User: The target is a toxin from the Rhizobium/Agrobacterium group, possibly a single domain of it: MSGKSYRVTEIARLDVEDIGRYTNKTWGKRQRNDYLRALFIRFEFLAEFPYSGQKHDHIREGLFGFSEGAHVIFYRINAGGIDILRVLHQRMSLVTAPIK

The starting binder is this nanobody: QVQLVESGGGSVQAGGSLRLSCAASGYIGGIYIYGWFRQAPGKEREGVAALEPSKGQTYYADSVKGRFTVSLDNAKNTVYLQMNSLKPEDTALYYCAALEPSGDYSRGSRYFSYWGQGTQVTVSA

A model of the two together, with the target as the first chain:
């Protein structure tokens, strides 16, 4: 029904794959599947409600972050929705993994 | 399998208040997010407010923050949108929608799969 969508950058896709491997190893396949499903549902949600995140203009102009579980979804807003730029562990985002 | 019925729309002067209701029925246990959307004539539908039932988290469009409040009454399975300090720019058809998880998350998809028929809100200057 809504026309808003999200895109996932190649780097963010790799982030999600890493999360999947870690959560599978740590908690098993069912918990991994539930966690990844929550992430992707959140991506769709953010496409529809993009200002729900916090501004991180101090990192990069136009950057937003939204906490989901132990990770922060970093994204930017565009005319058709959002671009998911990174999905970083909350400690990693404090250590300044590249966002681009 | 989920039905959403909005009510509570109407006409009000700027500065006034309205409370919209969205009664949910059917198999609602799988709903992850309830959302309120609005569409003015000639404009795209936009997200207004959302509520996550399991966590009680709420989210708002910047244009309505501080003025609108979304809530859920679990006993009545009813989502409310309290709209205060209404402006003419809030005039629109308001929809309730529900997001249920699907299996196709690799492409980005539109998971607000249940929609009400809408209730009109008209705010006069």
């Amino acid at each position: 029904m809504s026309g808003k969508s999200y895109r996932v950058t190649e780097i963010a896709r790799l982030d999600v794959e890493d999360i999947g491997r870690y959560t599978n190893k740590t908690w098993g396949k069912r918990q991994r599947n539930d966690y990844l499903r929550a992430l992707f549902i959140r991506f769709e949600f953010l496409a529809e409600f993009p200002y729900s995140g916090q501004k991180h203009d101090h990192i990069r102009e136009g950057l937003f972050g939204f906490s989901e579980g132990a990770h922060v979804i970093f994204y930017r807003i565009n005319a058709g929705g959002i671009d998911i730029l990174r999905v970083l562990h909350q400690r990693m985002s404090l250590v300044t993994a590249p966002i681009k | 399998q989920v039905q959403l019925v909005e009510s509570g729309g109407g006409s009000v002067q700027a500065g006034g208040s309205l409370r919209l209701s969205c009664a949910a029925s059917g198999y609602i246990g799988g709903i992850y997010i309830y959302g309120w959307f609005r569409q003015a004539p000639g404009k795209e539908r936009e997200g207004v407010a959302a509520l996550e039932p399991s966590k009680g988290q709420t989210y708002y469009a910047d244009s309505v923050k501080g003025r609108f409040t979304v809530s859920l009454d679990n006993a009545k399975n009813t989502v409310y949108l309290q709209m205060n300090s209404l402006k003419p720019e809030d005039t629109a058809l308001y929809y309730c929608a529900a997001l249920e998880p699907s299996g196709d998350y690799s492409r980005g998809s539109r998971y607000f799969s249940y929609w009400g028929q809408g209730t009109q809100v008209t705010v006069s200057a």

How does it sit?

Advisor: Every structure here, like every gain, loss or tie, is a computational estimate rather than a measurement. Numbering runs sequentially along each chain, not by an antibody scheme.

The nanobody lies mainly along a target helix. Binder Y32, L99 and P101 meet target I41, while binder I33, A50 and Y59 gather around target F45. Binder F37 and F112 cover target E48 and F49. Target R42 forms a salt bridge with binder E52 and a hydrogen bond with binder Y59. This is our first working design.

User: The first round changes the binder's CDR3 with Y105I+G108I. What happens?

Advisor: Predicted binding stays about level. Y105 rests against target F40, and isoleucine keeps that contact while reaching target L36 and R37. I108 also meets F40, and binder S102 gains a backbone hydrogen bond to R37. The added contacts bring no advantage, so neither change is kept.

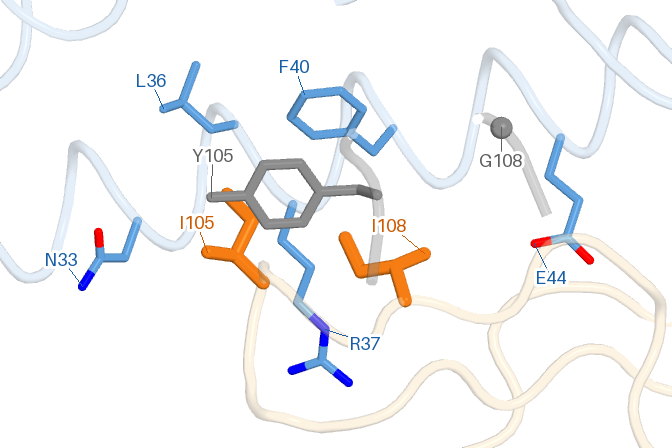
Y105I+G108I near target L36, R37 and F40, with old side chains in gray, new ones in orange and target residues in blue. Each close-up shows one of several predicted models, with close polar atoms joined by dashes; some don't hold up in repeat predictions, and the text doesn't count them.

User: What about S102P+Y105S, in the same loop?

Advisor: The prediction is essentially a tie. Proline gives position 102 new contacts with target R37 and I41, while the small serine at 105 lets go of target F40. Gain and loss may cancel, or both may matter little. The working design stands.

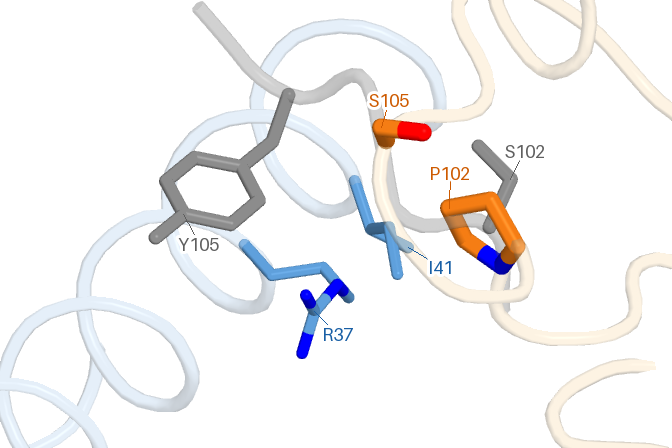
S102P+Y105S, shown with target R37 and I41.

User: And G108D+R110L?

Advisor: This pair is predicted to diminish binding and is dropped. Binder G108 only grazes target Y6, and R110 only grazes target E44. The variant cannot be placed reliably, so its contacts are unknown. Adding an acid and removing a base near E44 could be electrostatically unfavorable.

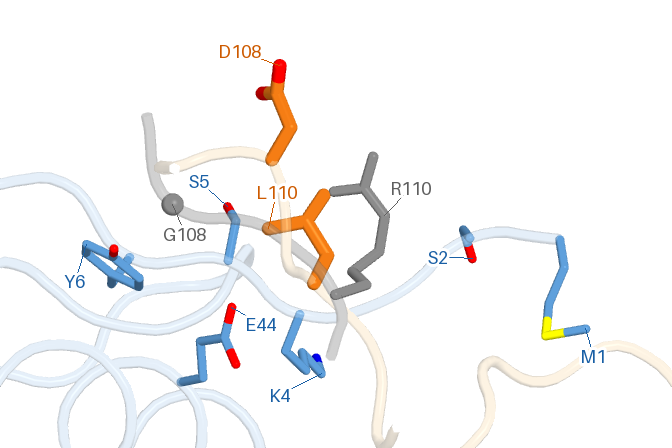
G108D+R110L near target K4, Y6 and E44.

User: How does Y59T+F112L fare?

Advisor: It comes out behind in the prediction. Y59, in CDR2, lies against target F45, S52 and F66, while F112, in CDR3, covers target E48 and F49. Both rings give way to smaller side chains, plausibly losing buried surface, though the variant's placement is too uncertain to tell. Both rings stay.

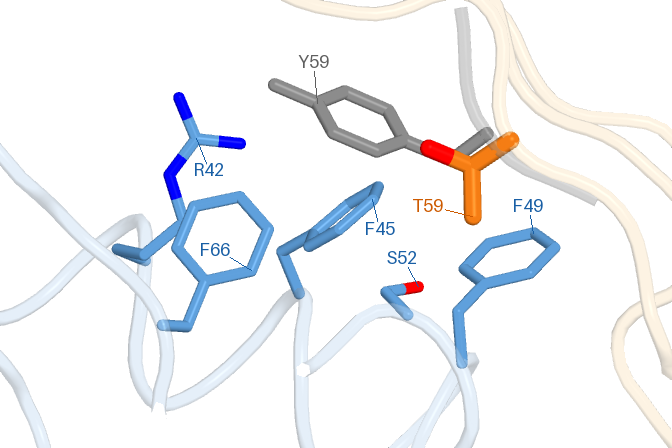
Y59T among target R42, F45, S52 and F66.

User: What does Y32F+Y59D do?

Advisor: It is predicted to diminish binding, with no dependable model of the complex. Phenylalanine preserves the CDR1 ring that meets target I41, whereas aspartate puts a charge where Y59 touches target F45 and F66. That makes Y59D the likelier culprit in this discarded pair.

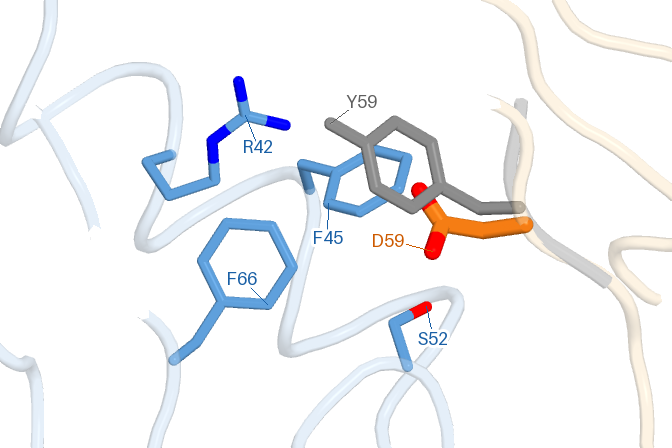
Y59D with target R42, F45 and F66.

User: And K55R+Y59K, both in CDR2?

Advisor: These also fall behind in the prediction and are left out. Binder K55 pairs with target E68 but sits near the positive target R42. Arginine keeps that conflict, and lysine at 59 may add to it while giving up the ring. No trustworthy pose emerges to check this.

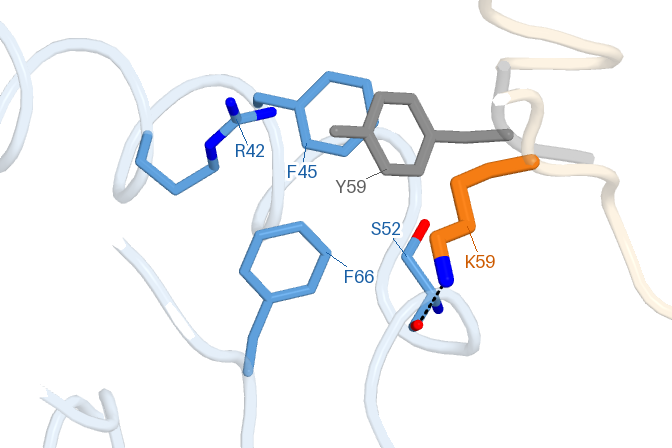
Y59K beside target R42, F45 and F66.

User: Moving to CDR1, what about Y32I+I33D?

Advisor: The pair is predicted to diminish binding and is rejected. Y32 contacts target I41, and I33 contacts target F45. The new arrangement is unresolved, but burying aspartate against a phenylalanine would probably be costly, since the charge must shed its water.

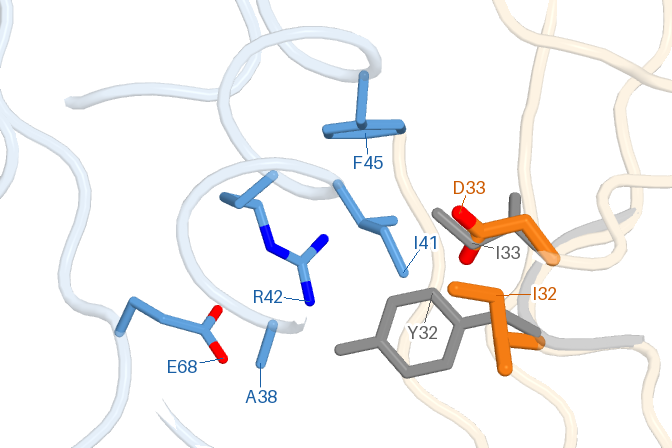
Y32I+I33D laid onto the earlier pose, near target I41, R42 and F45.

User: How about Y32E+A50E?

Advisor: It comes out behind in the prediction and yields no convincing placement. Both acids replace residues on hydrophobic surface: binder Y32 on target I41, and binder A50, in CDR2, on target F45 and F49. Glutamate may be too large and polar for alanine's spot. Neither is retained.

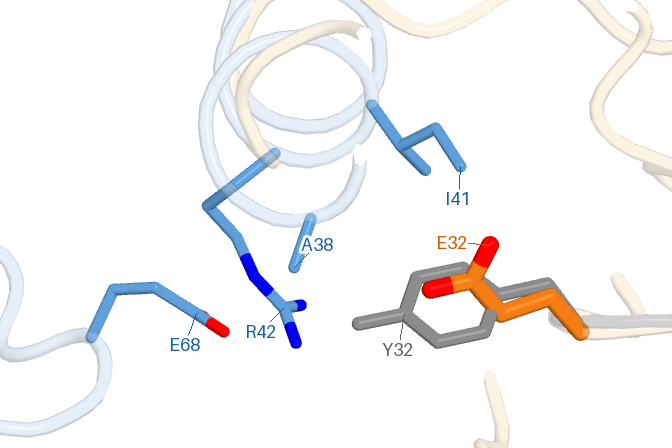
Y32E laid onto the earlier pose, near target I41 and R42.

User: And Y32L+S109Y?

Advisor: Predicted binding hardly moves. Leucine only brushes target I41, where Y32 makes fuller contact. In CDR3, S109 skims target Y6 and E44, and tyrosine merely skims I41 and E44. The ring at 32 seems dispensable in this combination, but the working design stays.

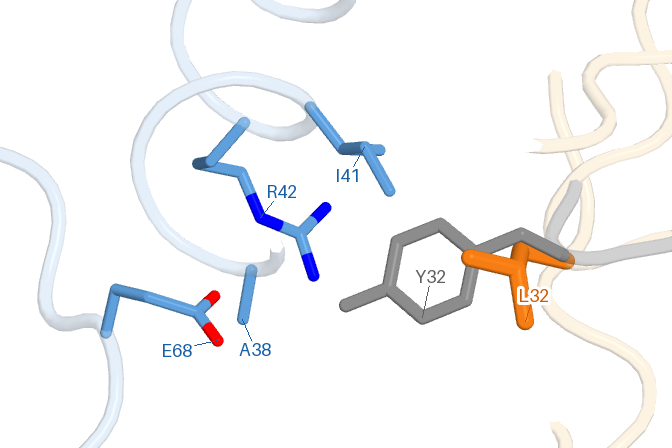
Y32L with target A38, I41 and R42.

User: What comes of E100L+D104S in CDR3?

Advisor: This is predicted to boost binding, and it becomes the working design. Neither original acid holds a lasting contact with the target. L100 has none either, and S104 only grazes target R37. Nearby, however, binder Y105 gains target L36 and binder Y111 gains target I41. Removing the charges may let the loop settle differently, though neither change can be credited alone.

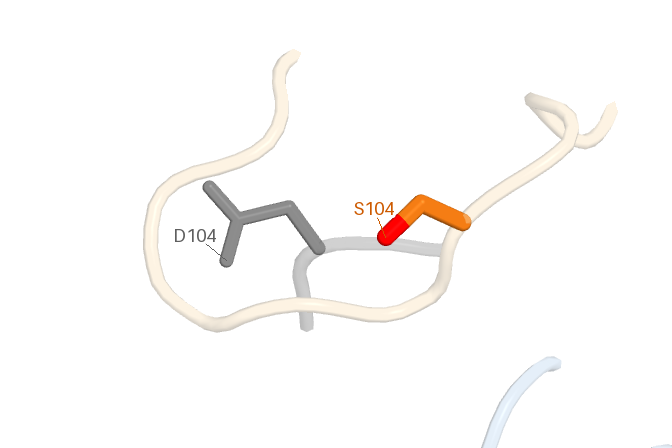
D104S, with no target residue close enough to be drawn.

User: From there, what about Y59L+Y111F?

Advisor: It lands far behind in the prediction and is discarded. Y59 covers target F45, S52 and F66. Y111, in CDR3, lies against target F40, I41 and E44 and has a backbone hydrogen bond to E44. Both replacements are hydrophobic, so that alone seems insufficient, but without a credible pose the cause remains open.

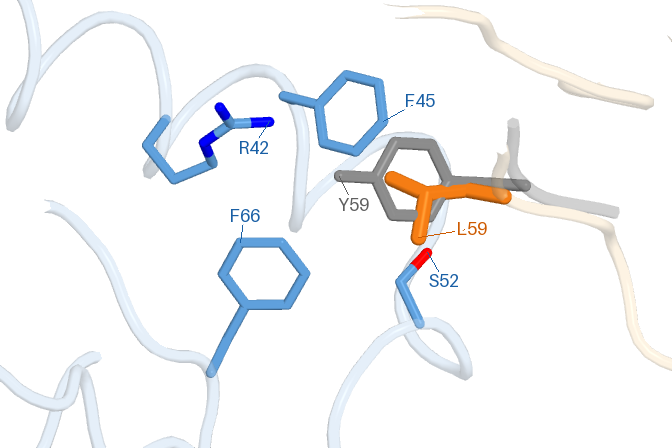
Y59L near target F45, S52 and F66.

User: And Y32F+L99D?

Advisor: These are predicted to diminish binding sharply, leaving the complex poorly defined. Binder Y32 and L99, the latter in CDR3, both touch target I41. Aspartate would press a charge against that nonpolar side chain, a plausible cause, although the lost hydroxyl at 32 could contribute. Both are dropped.

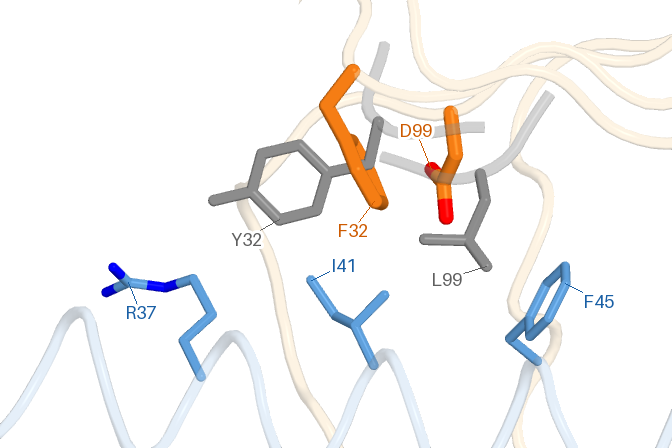
Y32F+L99D around target R37, I41 and F45.

User: What happens with L99G+F112P?

Advisor: The prediction is roughly unchanged. Position 99 loses target I41, and position 112 loses target E48 and its backbone hydrogen bond to target E44. The salt bridge from binder E44 to target K4 also goes, as does binder F37's contact with target F49.

In exchange, binder G47 gains a backbone hydrogen bond to target E48, binder Y111 reaches target F45, and binder K55 no longer crowds target R42. The interface appears to compensate, which suggests that a charge at 99 is worse than a gap. The pair is not adopted.

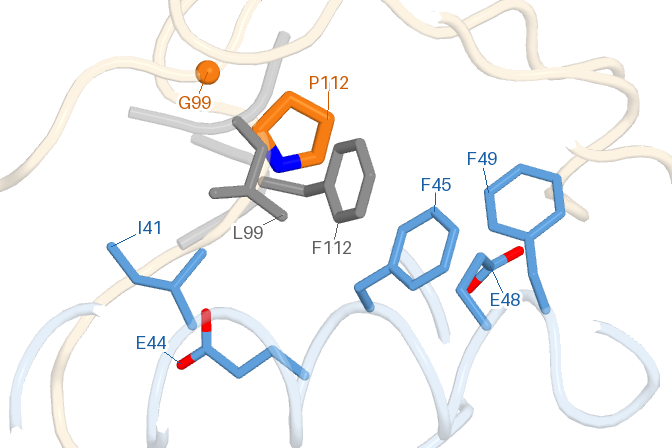
L99G+F112P with target I41, E44, E48 and F49.

User: How does I33L+Y59F do?

Advisor: It comes out far behind in the prediction and is set aside. Binder I33 and Y59 both touch target F45, and the replacements only shift a branch and remove a hydroxyl. This patch may demand a precise fit, but there is no reliable pose to show which change matters.

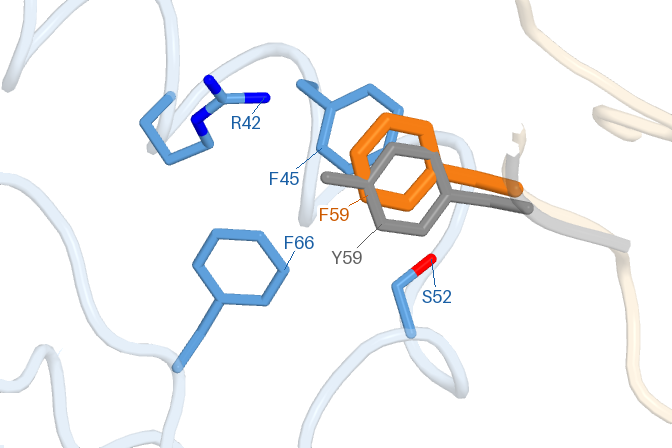
Y59F beside target R42, F45 and F66.

User: And E52I+Y111V?

Advisor: A large drop in binding is predicted, so neither is kept. Isoleucine cannot form the salt bridge that E52, in CDR2, makes with target R42, and valine offers less surface to target F40, I41 and E44 than Y111. The placement is uncertain, but leaving R42 without its partner is a reasonable suspect.

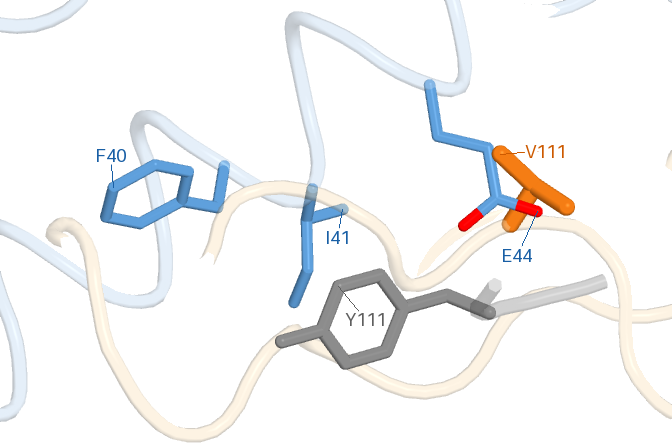
Y111V laid onto the earlier pose, near target F40, I41 and E44.

User: What about Y105K+F112R?

Advisor: The pair is predicted to diminish binding greatly and is rejected. Binder Y105 now hydrogen-bonds to target N33 and rests against target L36, R37 and F40, while binder F112 meets target E44 and E48. Both positions have lost their rings in tied rounds, so the new positive charges may be the trouble, perhaps lysine near R37. No firm pose supports that inference.

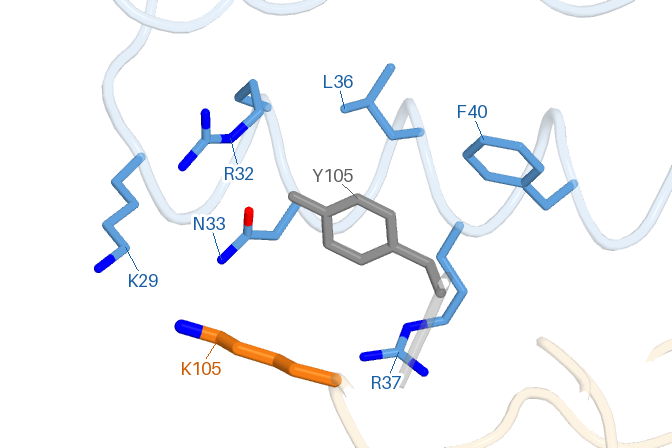
Y105K laid onto the earlier pose, near target N33, L36, R37 and F40.

User: And I28T+Y111P?

Advisor: It comes out ahead in the prediction and becomes the working design. Position 28, in CDR1, has no persistent target contact before or after. Proline at 111 still touches target E44 but gives up the backbone hydrogen bond and target F40 and I41. Contacts do not explain the gain. Proline might favor a useful loop shape, though I28T could also contribute.

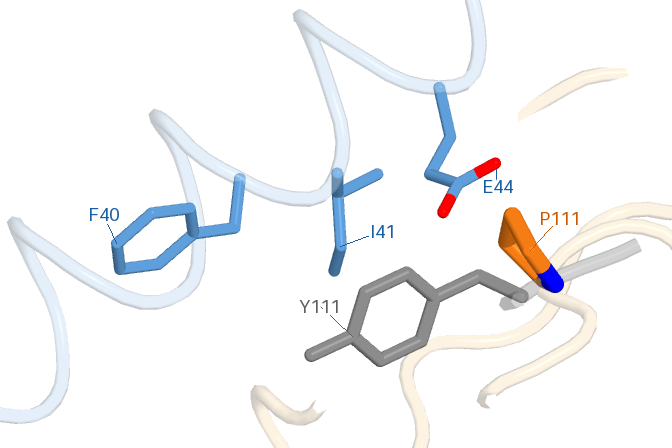
Y111P with target F40, I41 and E44.

User: What does Y32F+I33Y do to that design?

Advisor: It falls far behind in the prediction. F32 keeps target I41, while Y33 keeps target F45, adds I41 and hydrogen-bonds to target R42. Binder Y59 regains a hydrogen bond to R42 as well. These richer contacts do not account for the loss, though the bulkier residue at 33 might strain the fit. The pair is dropped.

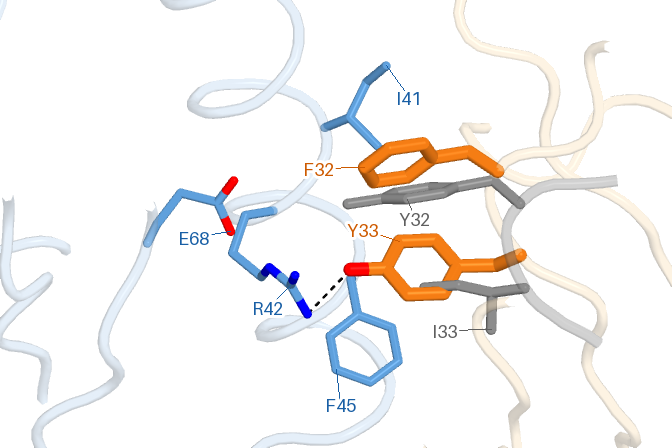
Y32F+I33Y among target I41, R42, F45 and E68.

User: And G56D+R110S?

Advisor: This is predicted to boost binding, and both changes are kept. Neither 56 in CDR2 nor 110 in CDR3 holds onto the target, before or after. Elsewhere, binder G108 gains a backbone hydrogen bond to target E44 and binder F112 meets target F45. Binder Y32 leaves target I41, and binder E44 loses its salt bridge to target K4. The benefit looks indirect, perhaps from a reseated loop.

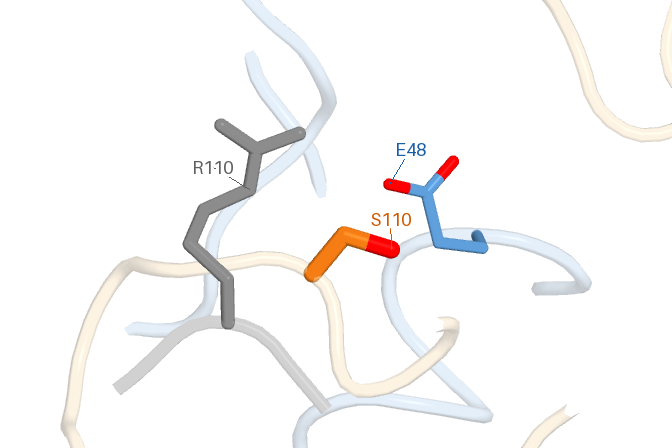
R110S, shown with target E48.

User: Which design is best overall?

Advisor: The one carrying I28T+G56D+E100L+D104S+R110S+Y111P. It comes out far ahead of the start in the prediction, with a moderately confident interface: QVQLVESGGGSVQAGGSLRLSCAASGYTGGIYIYGWFRQAPGKEREGVAALEPSKDQTYYADSVKGRFTVSLDNAKNTVYLQMNSLKPEDTALYYCAALLPSGSYSRGSSPFSYWGQGTQVTVSA

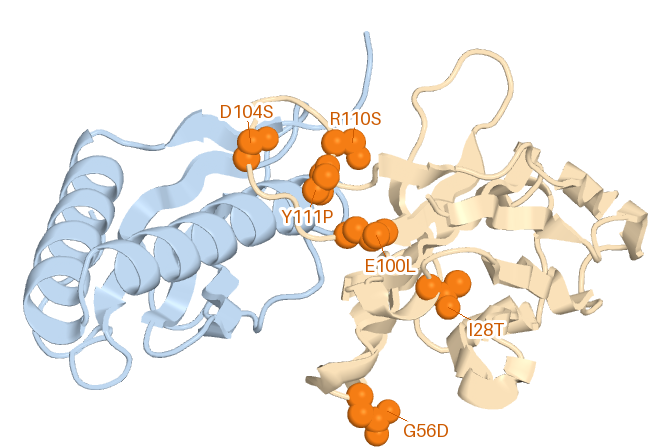
The final complex, with the target in pale blue, the binder in pale orange and side chains that differ from the start as orange spheres.

User: So what does this target want from a binder?

Advisor: The predictions favor close nonpolar cover for target F45 and F49, supplied by binder I33, F37, a small A50, Y59 and F112. Y59 also reaches target S52 and F66, and every variant replacing it or I33 falls behind, although always with a second change.

Target R42 is paired with an acid, binder E52, and a hydrogen-bonding Y32, while framework R45 forms a salt bridge with target E48. Binder L99 and Y105 cover target I41 and F40. These two and F112 seem more negotiable, tolerating some uncharged replacements. At target E44, the favored design offers binder P111 and the backbone of G108.

Avoid placing charges against the hydrophobic patch, or assuming that more contacts mean stronger predicted binding. The computed gains come from preserving the residues around target F45 while changing loop positions that mostly make little direct contact.